The target is the DNA ligase D 3'-phosphoesterase domain-containing protein from Mycobacterium.

Target sequence: MRLSLTDYRRRRRSGGQPCFVIQHDAAGSDHYDLRLEIDGVLVSWAIPKDGRLARRTDDQPLDDAAGDVVVADSGTYANVTQYEMAECLECGHLSFRLSGEQLRCCYSLTRVREGEEETWLLIRRKEEEDDWS

Starting binder: PPVRLEQRGDSFVVWVDRYSAEIRNVYDLEAFLNRIAPYLLRERGVSQSIVNRIYEYVEEAKESPDLGEVMRNFADIMREFLQ

Here is the predicted structure of the unmutated complex.
């Protein structure tokens, strides 16, 4: 849906907070692509339906013109840590609250394997719960 | 293999190294995690931060209606940390 990507970009421009999009890839394996705006790119993970192990995939440009992908949700997100998102990404732990049309909840992503199949663990968290390590 | 999972009707048996348990619900899984957590920390070098993440998953799983999905995800998670 090309209009869905346009809606995602419009929200980014108006909100001031960074954007997210979740796309459903129904071709091939049934999975979702989660994309978070971090430092001018969409950092992306492929997540099997009902799974919790997210494979990091190639970063996507913010100006993505691929209008045929089905958007399952989109909106803004808030980083709930005291660190910059890019620093969190480098350290291998993100904690964020999604404000989407469908999803309004907290998640974390923790890197558990590096290298060619960089893999992260996705956990849904209770609202307002911080990562206390 | 360090992690095995076997379905037995509506319940599951899970093995993590030498530890095993029959899991009939998520609370059985939590009890199993409580039992193996010291082993993961001391013997397998899994950090406290990672153990906390596994506990967070088990908390999430308490709201799931599908024990099979929970156990498959738990096994997958354990395999990633015990590679």
């Amino acid at each position: 849906m090309r209009l869905s990507l346009t809606d995602y970009r419009r929200r980014r421009r108006s909100g001031g907070q960074p954007c997210f999009v979740i796309q459903h890839d129904a071709a091939g394996s049934d999975h979702y692509d989660l994309r978070l705006e971090i430092d001018g790119v969409l950092v992306s993970w492929a997540i099997p339906k009902d799974g919790r192990l997210a494979r990091r995939t190639d970063d996507q440009p913010l100006d993505d013109a691929a209008g045929d992908v089905v958007v399952a949700d989109s909106g803004t997100y808030a980083n709930v840590t005291q660190y910059e998102m890019a620093e969190c990404l480098e350290c291998g732990h993100l904690s964020f609250r999604l404000s989407g049309e469908q999803l309004r909840c907290c998640y974390s992503l923790t890197r558990v394997r590096e290298g060619e199949e960089e893999t992260w663990l996705l956990i849904r968290r209770k609202e307002e719960e911080d990562d206390w390590s | 293999p360090p992690v095995r999972l076997e379905q037995r009707g509506d319940s599951f048996v899970v093995w993590v190294d030498r530890y095993s348990a029959e899991i009939r619900n998520v609370y059985d899984l939590e009890a199993f995690l409580n039992r193996i957590a010291p082993y993961l920390l001391r013997e397998r070098g899994v950090s406290q931060s990672i153990v906390n993440r596994i506990y967070e998953y088990v908390e999430e799983a308490k709201e799931s209606p599908d024990l099979g999905e929970v156990m498959r995800n738990f096994a997958d998670i354990m395999r990633e940390f015990l590679q």

Every structure and binding outcome here is a computed prediction, not a measurement.

The first variant, E69L, scores far above the starting design. Glu69, on the binder's helix 3, lies against the target's Asp50, which puts two negative charges close together. Leucine keeps that contact without the charge, so the gain probably comes from relieving repulsion. This variant becomes the template, meaning the best design so far and the one on which edits are made.

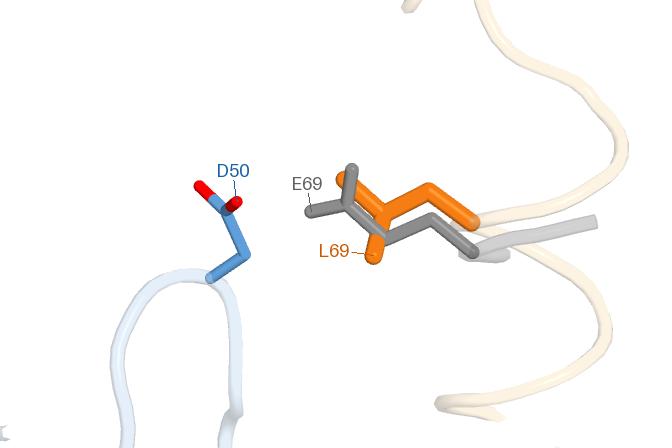
E69L beside the target's Asp50, with the old side chain in gray, the new one in orange and the target in blue. Here and below, any dashes link polar atoms that lie close in one sampled model; some don't hold up in repeat predictions, and the text doesn't count them.

E60W+N73W+F81R is predicted to bind far worse than the template. Before the edits, the binder's Glu60, on helix 2, forms a salt bridge with the target's Arg52 and a hydrogen bond to the backbone of Arg124. On helix 3, Asn73 hydrogen-bonds to the backbone of the target's Asp50, and Phe81 rests on the target's Val112. The variant has no reliable placement on the target. Putting bulky rings at polar contacts and a charge at a nonpolar one could each do harm, but the effects can't be separated here.

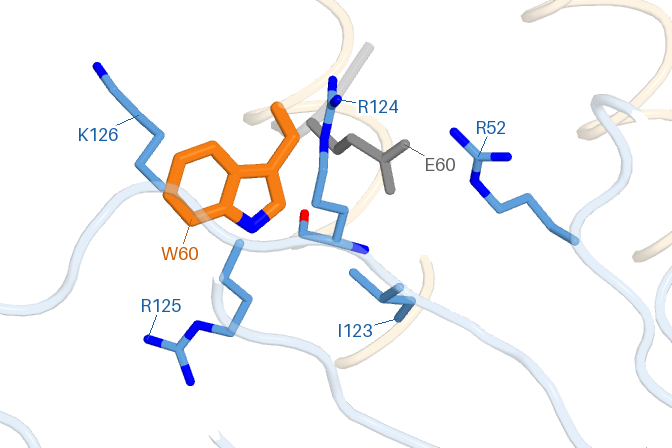
E60W overlaid on the template's pose, near the target's Arg52, Ile123, Arg124 and Arg125.

Q83D also scores far below the template. Gln83 ends the binder in a loop and only grazes the target's Arg113, yet with aspartate there the binding mode becomes uncertain. So faint a contact doesn't explain so large a drop.

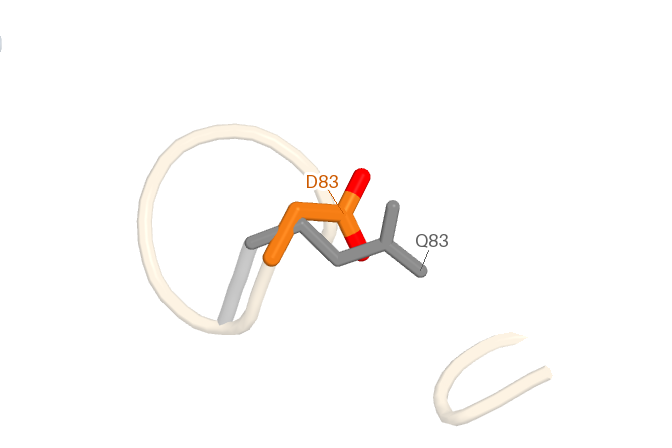
Q83D, with no target residue close enough to be drawn.

With Y57Q+E60Q+I77L, predicted binding is far worse. In the template, Tyr57 on helix 2 lies against the target's Arg52, Glu60 pairs with the same arginine, and Ile77 on helix 3 sits on the target's Leu121. No dependable complex emerges for the variant. Taking both an aromatic face and a negative charge away from Arg52 is a plausible cause, though the altered branching at binder position 77 may contribute.

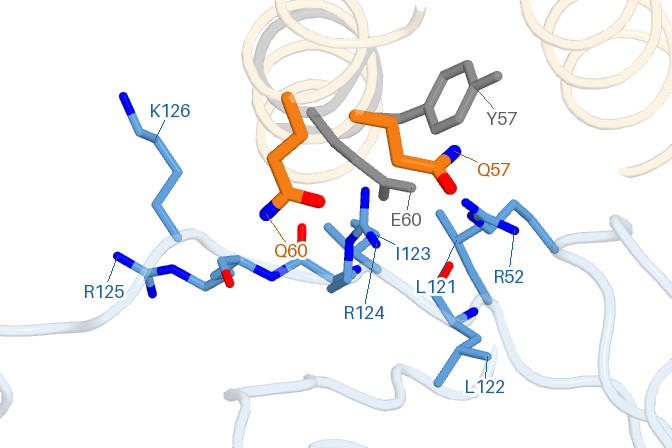
E60Q and Y57Q overlaid on the template's pose, with target residues including Arg52, Leu121, Ile123 and Arg124.

E60Q alone scores far below the template too. Glutamine is about as long as glutamate and can still form hydrogen bonds, but it cannot make the salt bridge with the target's Arg52, and the binder is no longer placed with confidence. Because the shape changes so little, the charge is the likely reason.

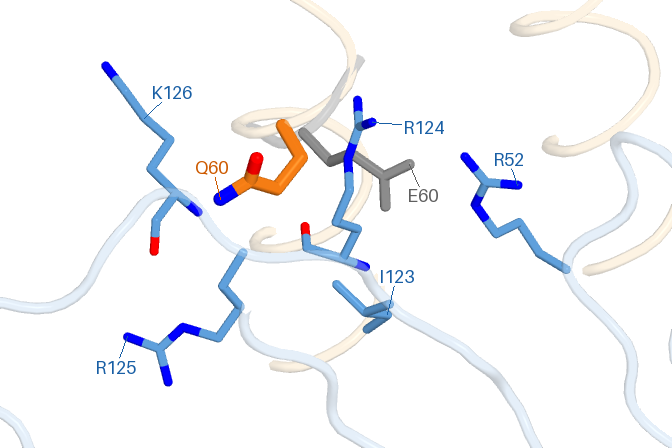
E60Q overlaid on the template's pose, beside the target's Arg52 and Ile123 through Lys126.

E80W is predicted to bind far worse. Glu80, on the binder's helix 3, fits against the target's Leu53 and Thr119 and forms a salt bridge with Arg113. The tryptophan variant gives no trustworthy pose from which to read new contacts. The edit removes the charge pair, and the large, rigid ring may simply not fit against these target strands.

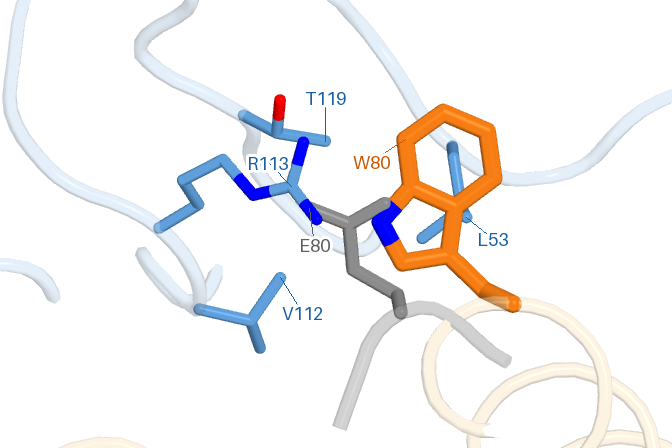
E80W among the target's Leu53, Val112, Arg113 and Thr119.

R53T scores about level with the template and is not kept. The binder's Arg53, on helix 2, lies against the target's His93 and Thr110 and hydrogen-bonds to both, whereas threonine touches Thr110 and Leu121. Elsewhere, the binder's Glu80 gains a salt bridge to the target's Arg55 and a hydrogen bond to Thr119, and contact with the target's Ile123 passes from the binder's Glu56 to Glu60. Either the arginine's hydrogen bonds are worth little, or the new contacts make up for them.

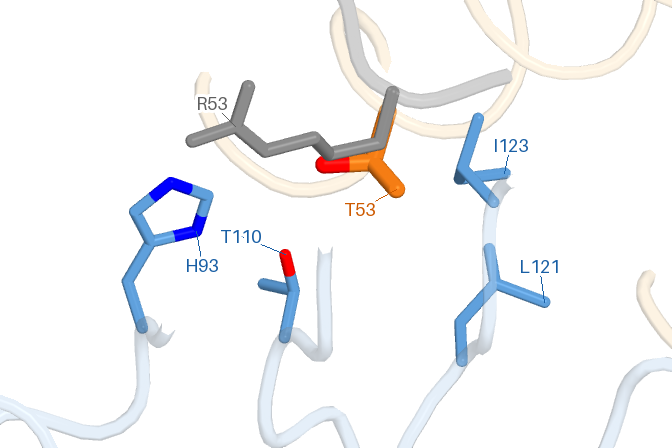
R53T with the target's His93, Thr110, Leu121 and Ile123.

F81V scores far above the template. Phenylalanine rests on the target's Val112, while the smaller valine has no consistent target contact in this variant. Its neighbor Glu80 gains packing against the target's Arg113 and a hydrogen bond to Thr119. Meanwhile, the binder's Arg53 loses its hydrogen bond to the target's His93, and Glu56 loses its packing against the target's Ile123. Removing the ring may let the end of helix 3 settle more comfortably, although the contacts alone don't account for the size of the gain. The template now carries E69L+F81V.

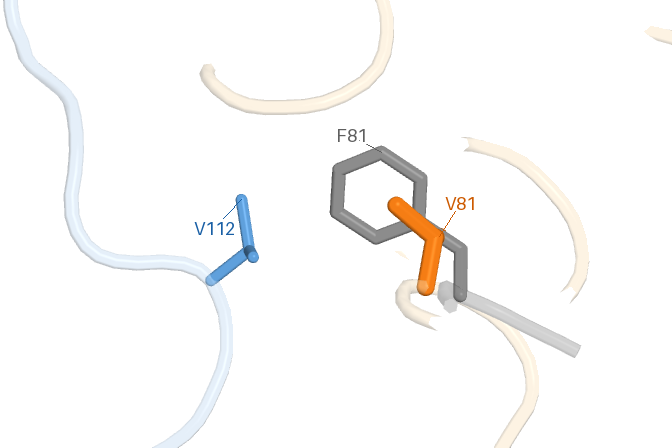
F81V next to the target's Val112.

For E60D+I77T+E80Q, the prediction is far worse binding, with no well-defined complex. Aspartate keeps the charge of the binder's Glu60 but has less reach toward the target's Arg52 and the Arg124 backbone. Threonine offers the target's Leu121 less nonpolar surface than Ile77 does, and glutamine gives up Glu80's salt bridge to the target's Arg113. The loss can't be assigned to any one of these.

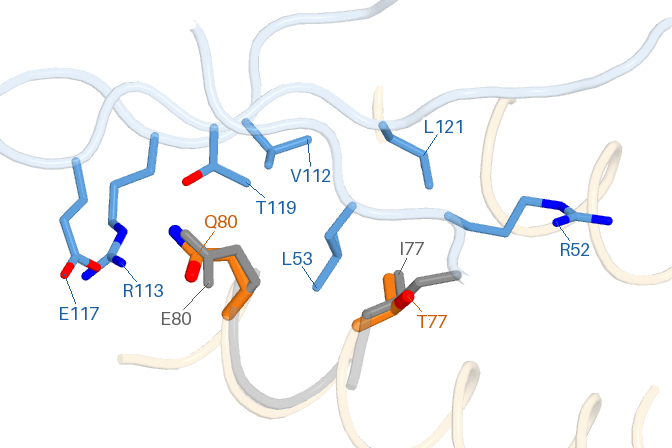
E80Q and I77T overlaid on the template's pose, with target residues including Leu53, Arg113, Thr119 and Leu121.

I50T drops the score far below the template's. Ile50, on the binder's helix 2, sits against the target's Val112. Threonine hardly reaches that residue, and the binder shifts on the target. Both side chains are beta-branched, which suggests that isoleucine's greater length and nonpolar surface help hold the helix in place.

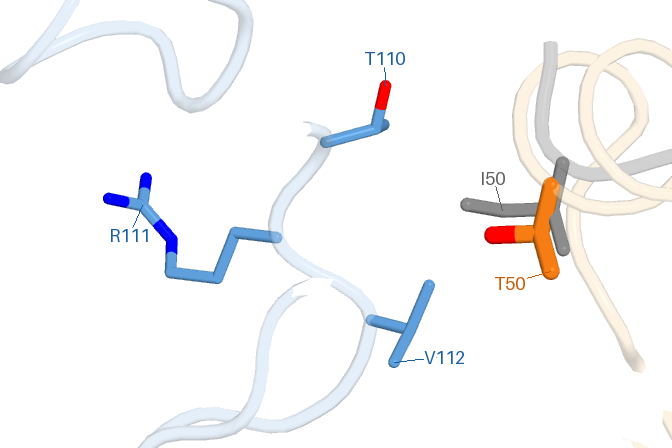
I50T beside the target's Thr110, Arg111 and Val112.

E56I is predicted to bind far worse. In this template, Glu56 on helix 2 only brushes the target's Ser108 and Ile123, which hardly explains why the isoleucine variant can't be placed reliably. In the starting design, however, Glu56 forms a salt bridge with the target's Arg125, so a negative charge may suit this area even when the pair isn't formed.

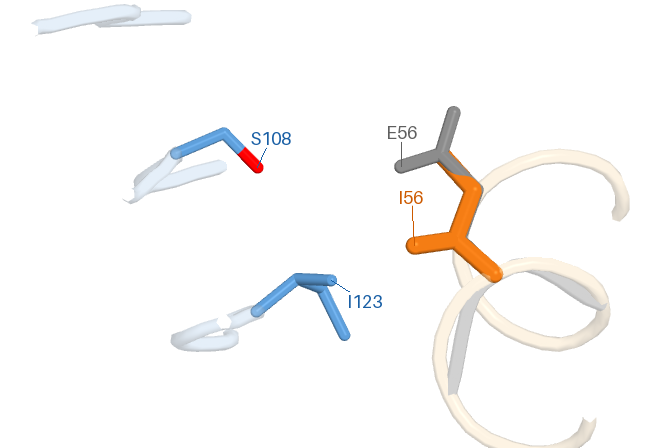
E56I overlaid on the template's pose, near the target's Ser108 and Ile123.

S20E leaves predicted binding essentially unchanged, and the template stays as it is. Position 20 lies on the binder's strand 3, where neither serine nor glutamate makes lasting contact with the target. An added negative charge seems to do little without a partner.

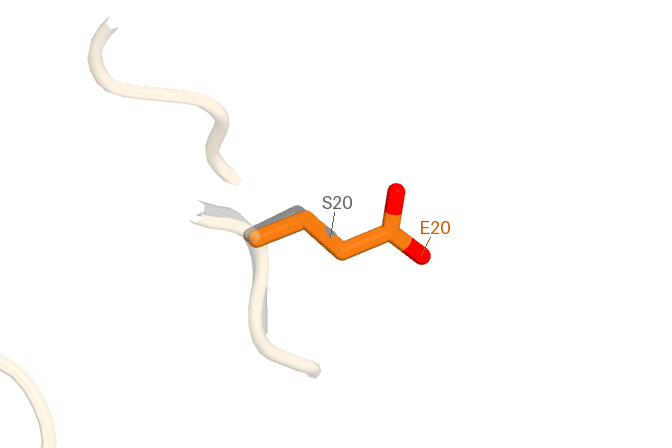
S20E, with no target residue near enough to appear.

N73G scores far below the template. The binder's Asn73 hydrogen-bonds to the backbone of Asp50 in a target loop, and with glycine there is no convincing bound arrangement. Glycine has no side chain to reach that loop and also tends to destabilize helices, so the cost could come from the lost bond, a looser helix 3, or both.

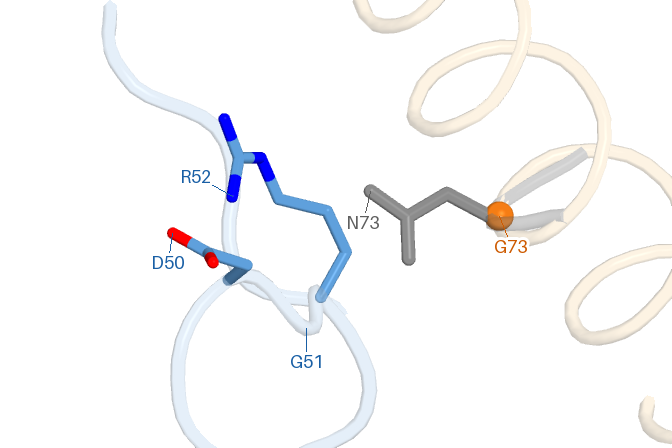
N73G overlaid on the template's pose, with the target's Asp50, Gly51 and Arg52.

R53A+L69Q+E80T is predicted to bind better than the template. Alanine keeps Arg53's contact with the target's Thr110 but not the one with His93. Gln69 only skims the target's Asp50, where leucine lay against it, but it is likewise uncharged. Thr80 still fits against the target's Leu53, Arg113 and Thr119, without glutamate's salt bridge to Arg113 or hydrogen bond to Thr119. Elsewhere, the binder's Glu56 regains packing against the target's Ile123, and Ile77 now reaches the target's Leu53.

Shorter side chains at binder positions 53 and 80 may let the helices sit more snugly, though no single edit can be credited. The result does show that the salt bridge at position 80 is dispensable in this combination, which makes bulk the likelier problem with E80W. All three edits join F81V in the template.

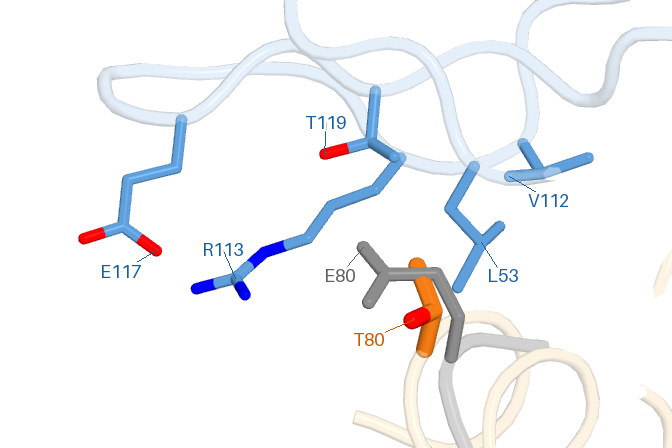
E80T among the target's Leu53, Val112, Arg113, Glu117 and Thr119.

E56R scores below this new template. Here the binder's Glu56 lies against the target's Ile123 and forms a salt bridge with Arg125. Arginine keeps the Ile123 contact and finds its own salt bridge with the target's Asp131, but it brings a positive charge close to Arg125. The new pair apparently doesn't make up for turning an attraction into a repulsion.

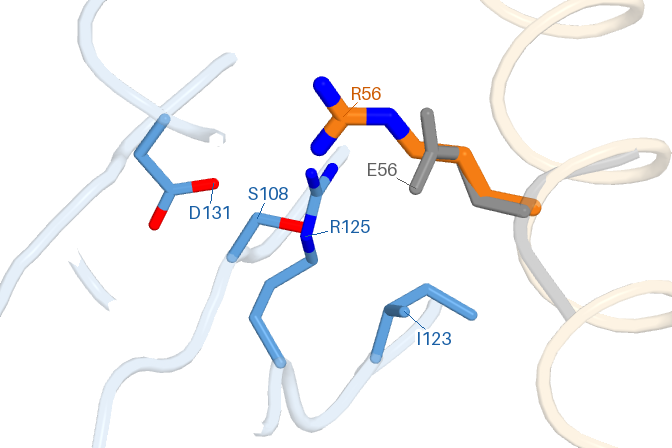
E56R with the target's Ser108, Ile123, Arg125 and Asp131.

E60Q, made on the current template, is predicted to bind worse. Glutamine preserves both the packing against the target's Arg124 and the hydrogen bond to its backbone, but loses the salt bridge to Arg52. The drop is smaller than on the earlier template, and with the other contacts retained it points more directly to the value of the charge.

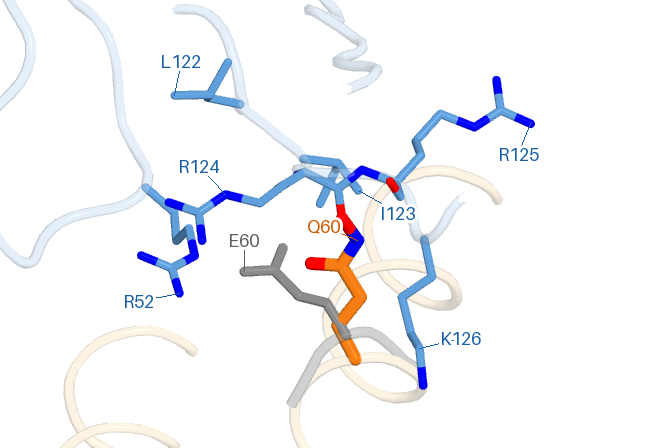
E60Q beside the target's Arg52 and Leu122 through Lys126.

The best design overall is therefore the template carrying R53A+E69Q+E80T+F81V relative to the start. It scores far above the starting design, and its interface is predicted with confidence.

Final binder: PPVRLEQRGDSFVVWVDRYSAEIRNVYDLEAFLNRIAPYLLRERGVSQSIVNAIYEYVEEAKESPDLGQVMRNFADIMRTVLQ

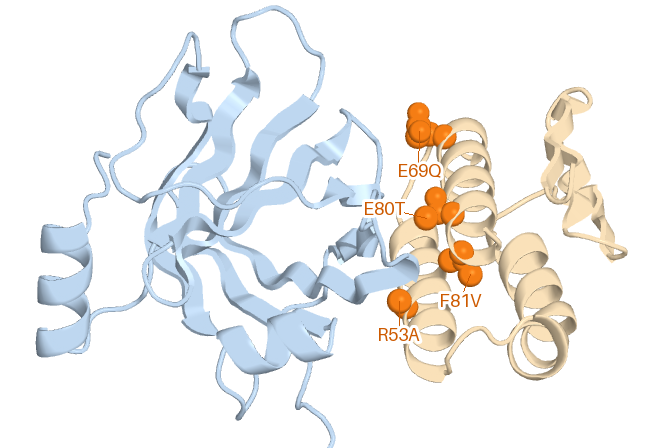
The whole final complex, with the target in pale blue, the binder in pale orange and the side chains that differ from the start as orange spheres.

The predictions favor a binder that lays helices 2 and 3 against the target's strands and the loop around Asp50. On helix 2, they favor glutamate at position 60, pairing with the target's Arg52 and bonding to the Arg124 backbone, and at position 56, facing the target's Arg125. Position 50 does better with a nonpolar isoleucine against the target's Val112 than with threonine. On helix 3, Asn73 supplies a hydrogen bond to the target's Asp50 backbone. The binder's Tyr57 covers the target's Arg52 and Ile123, and its Ile77 covers Leu53 and Leu121. Both look worth keeping, though neither is edited on its own.

Elsewhere, the predictions lean toward compact or neutral side chains. Valine is preferred to phenylalanine at binder position 81, and it does touch the target's Val112 in the final model. Ala53 and Thr80 work as part of a combined edit, and position 69 suits an uncharged residue, either leucine or glutamine. Gln83, which hydrogen-bonds to the target's Arg113 in the final model, is favored over aspartate. For predicted binding, the things to avoid in the binder are a negative charge at 69, loss of the negative charge at 56 or 60, a small polar residue at 50, glycine at 73 and a bulky ring at 80 or 81.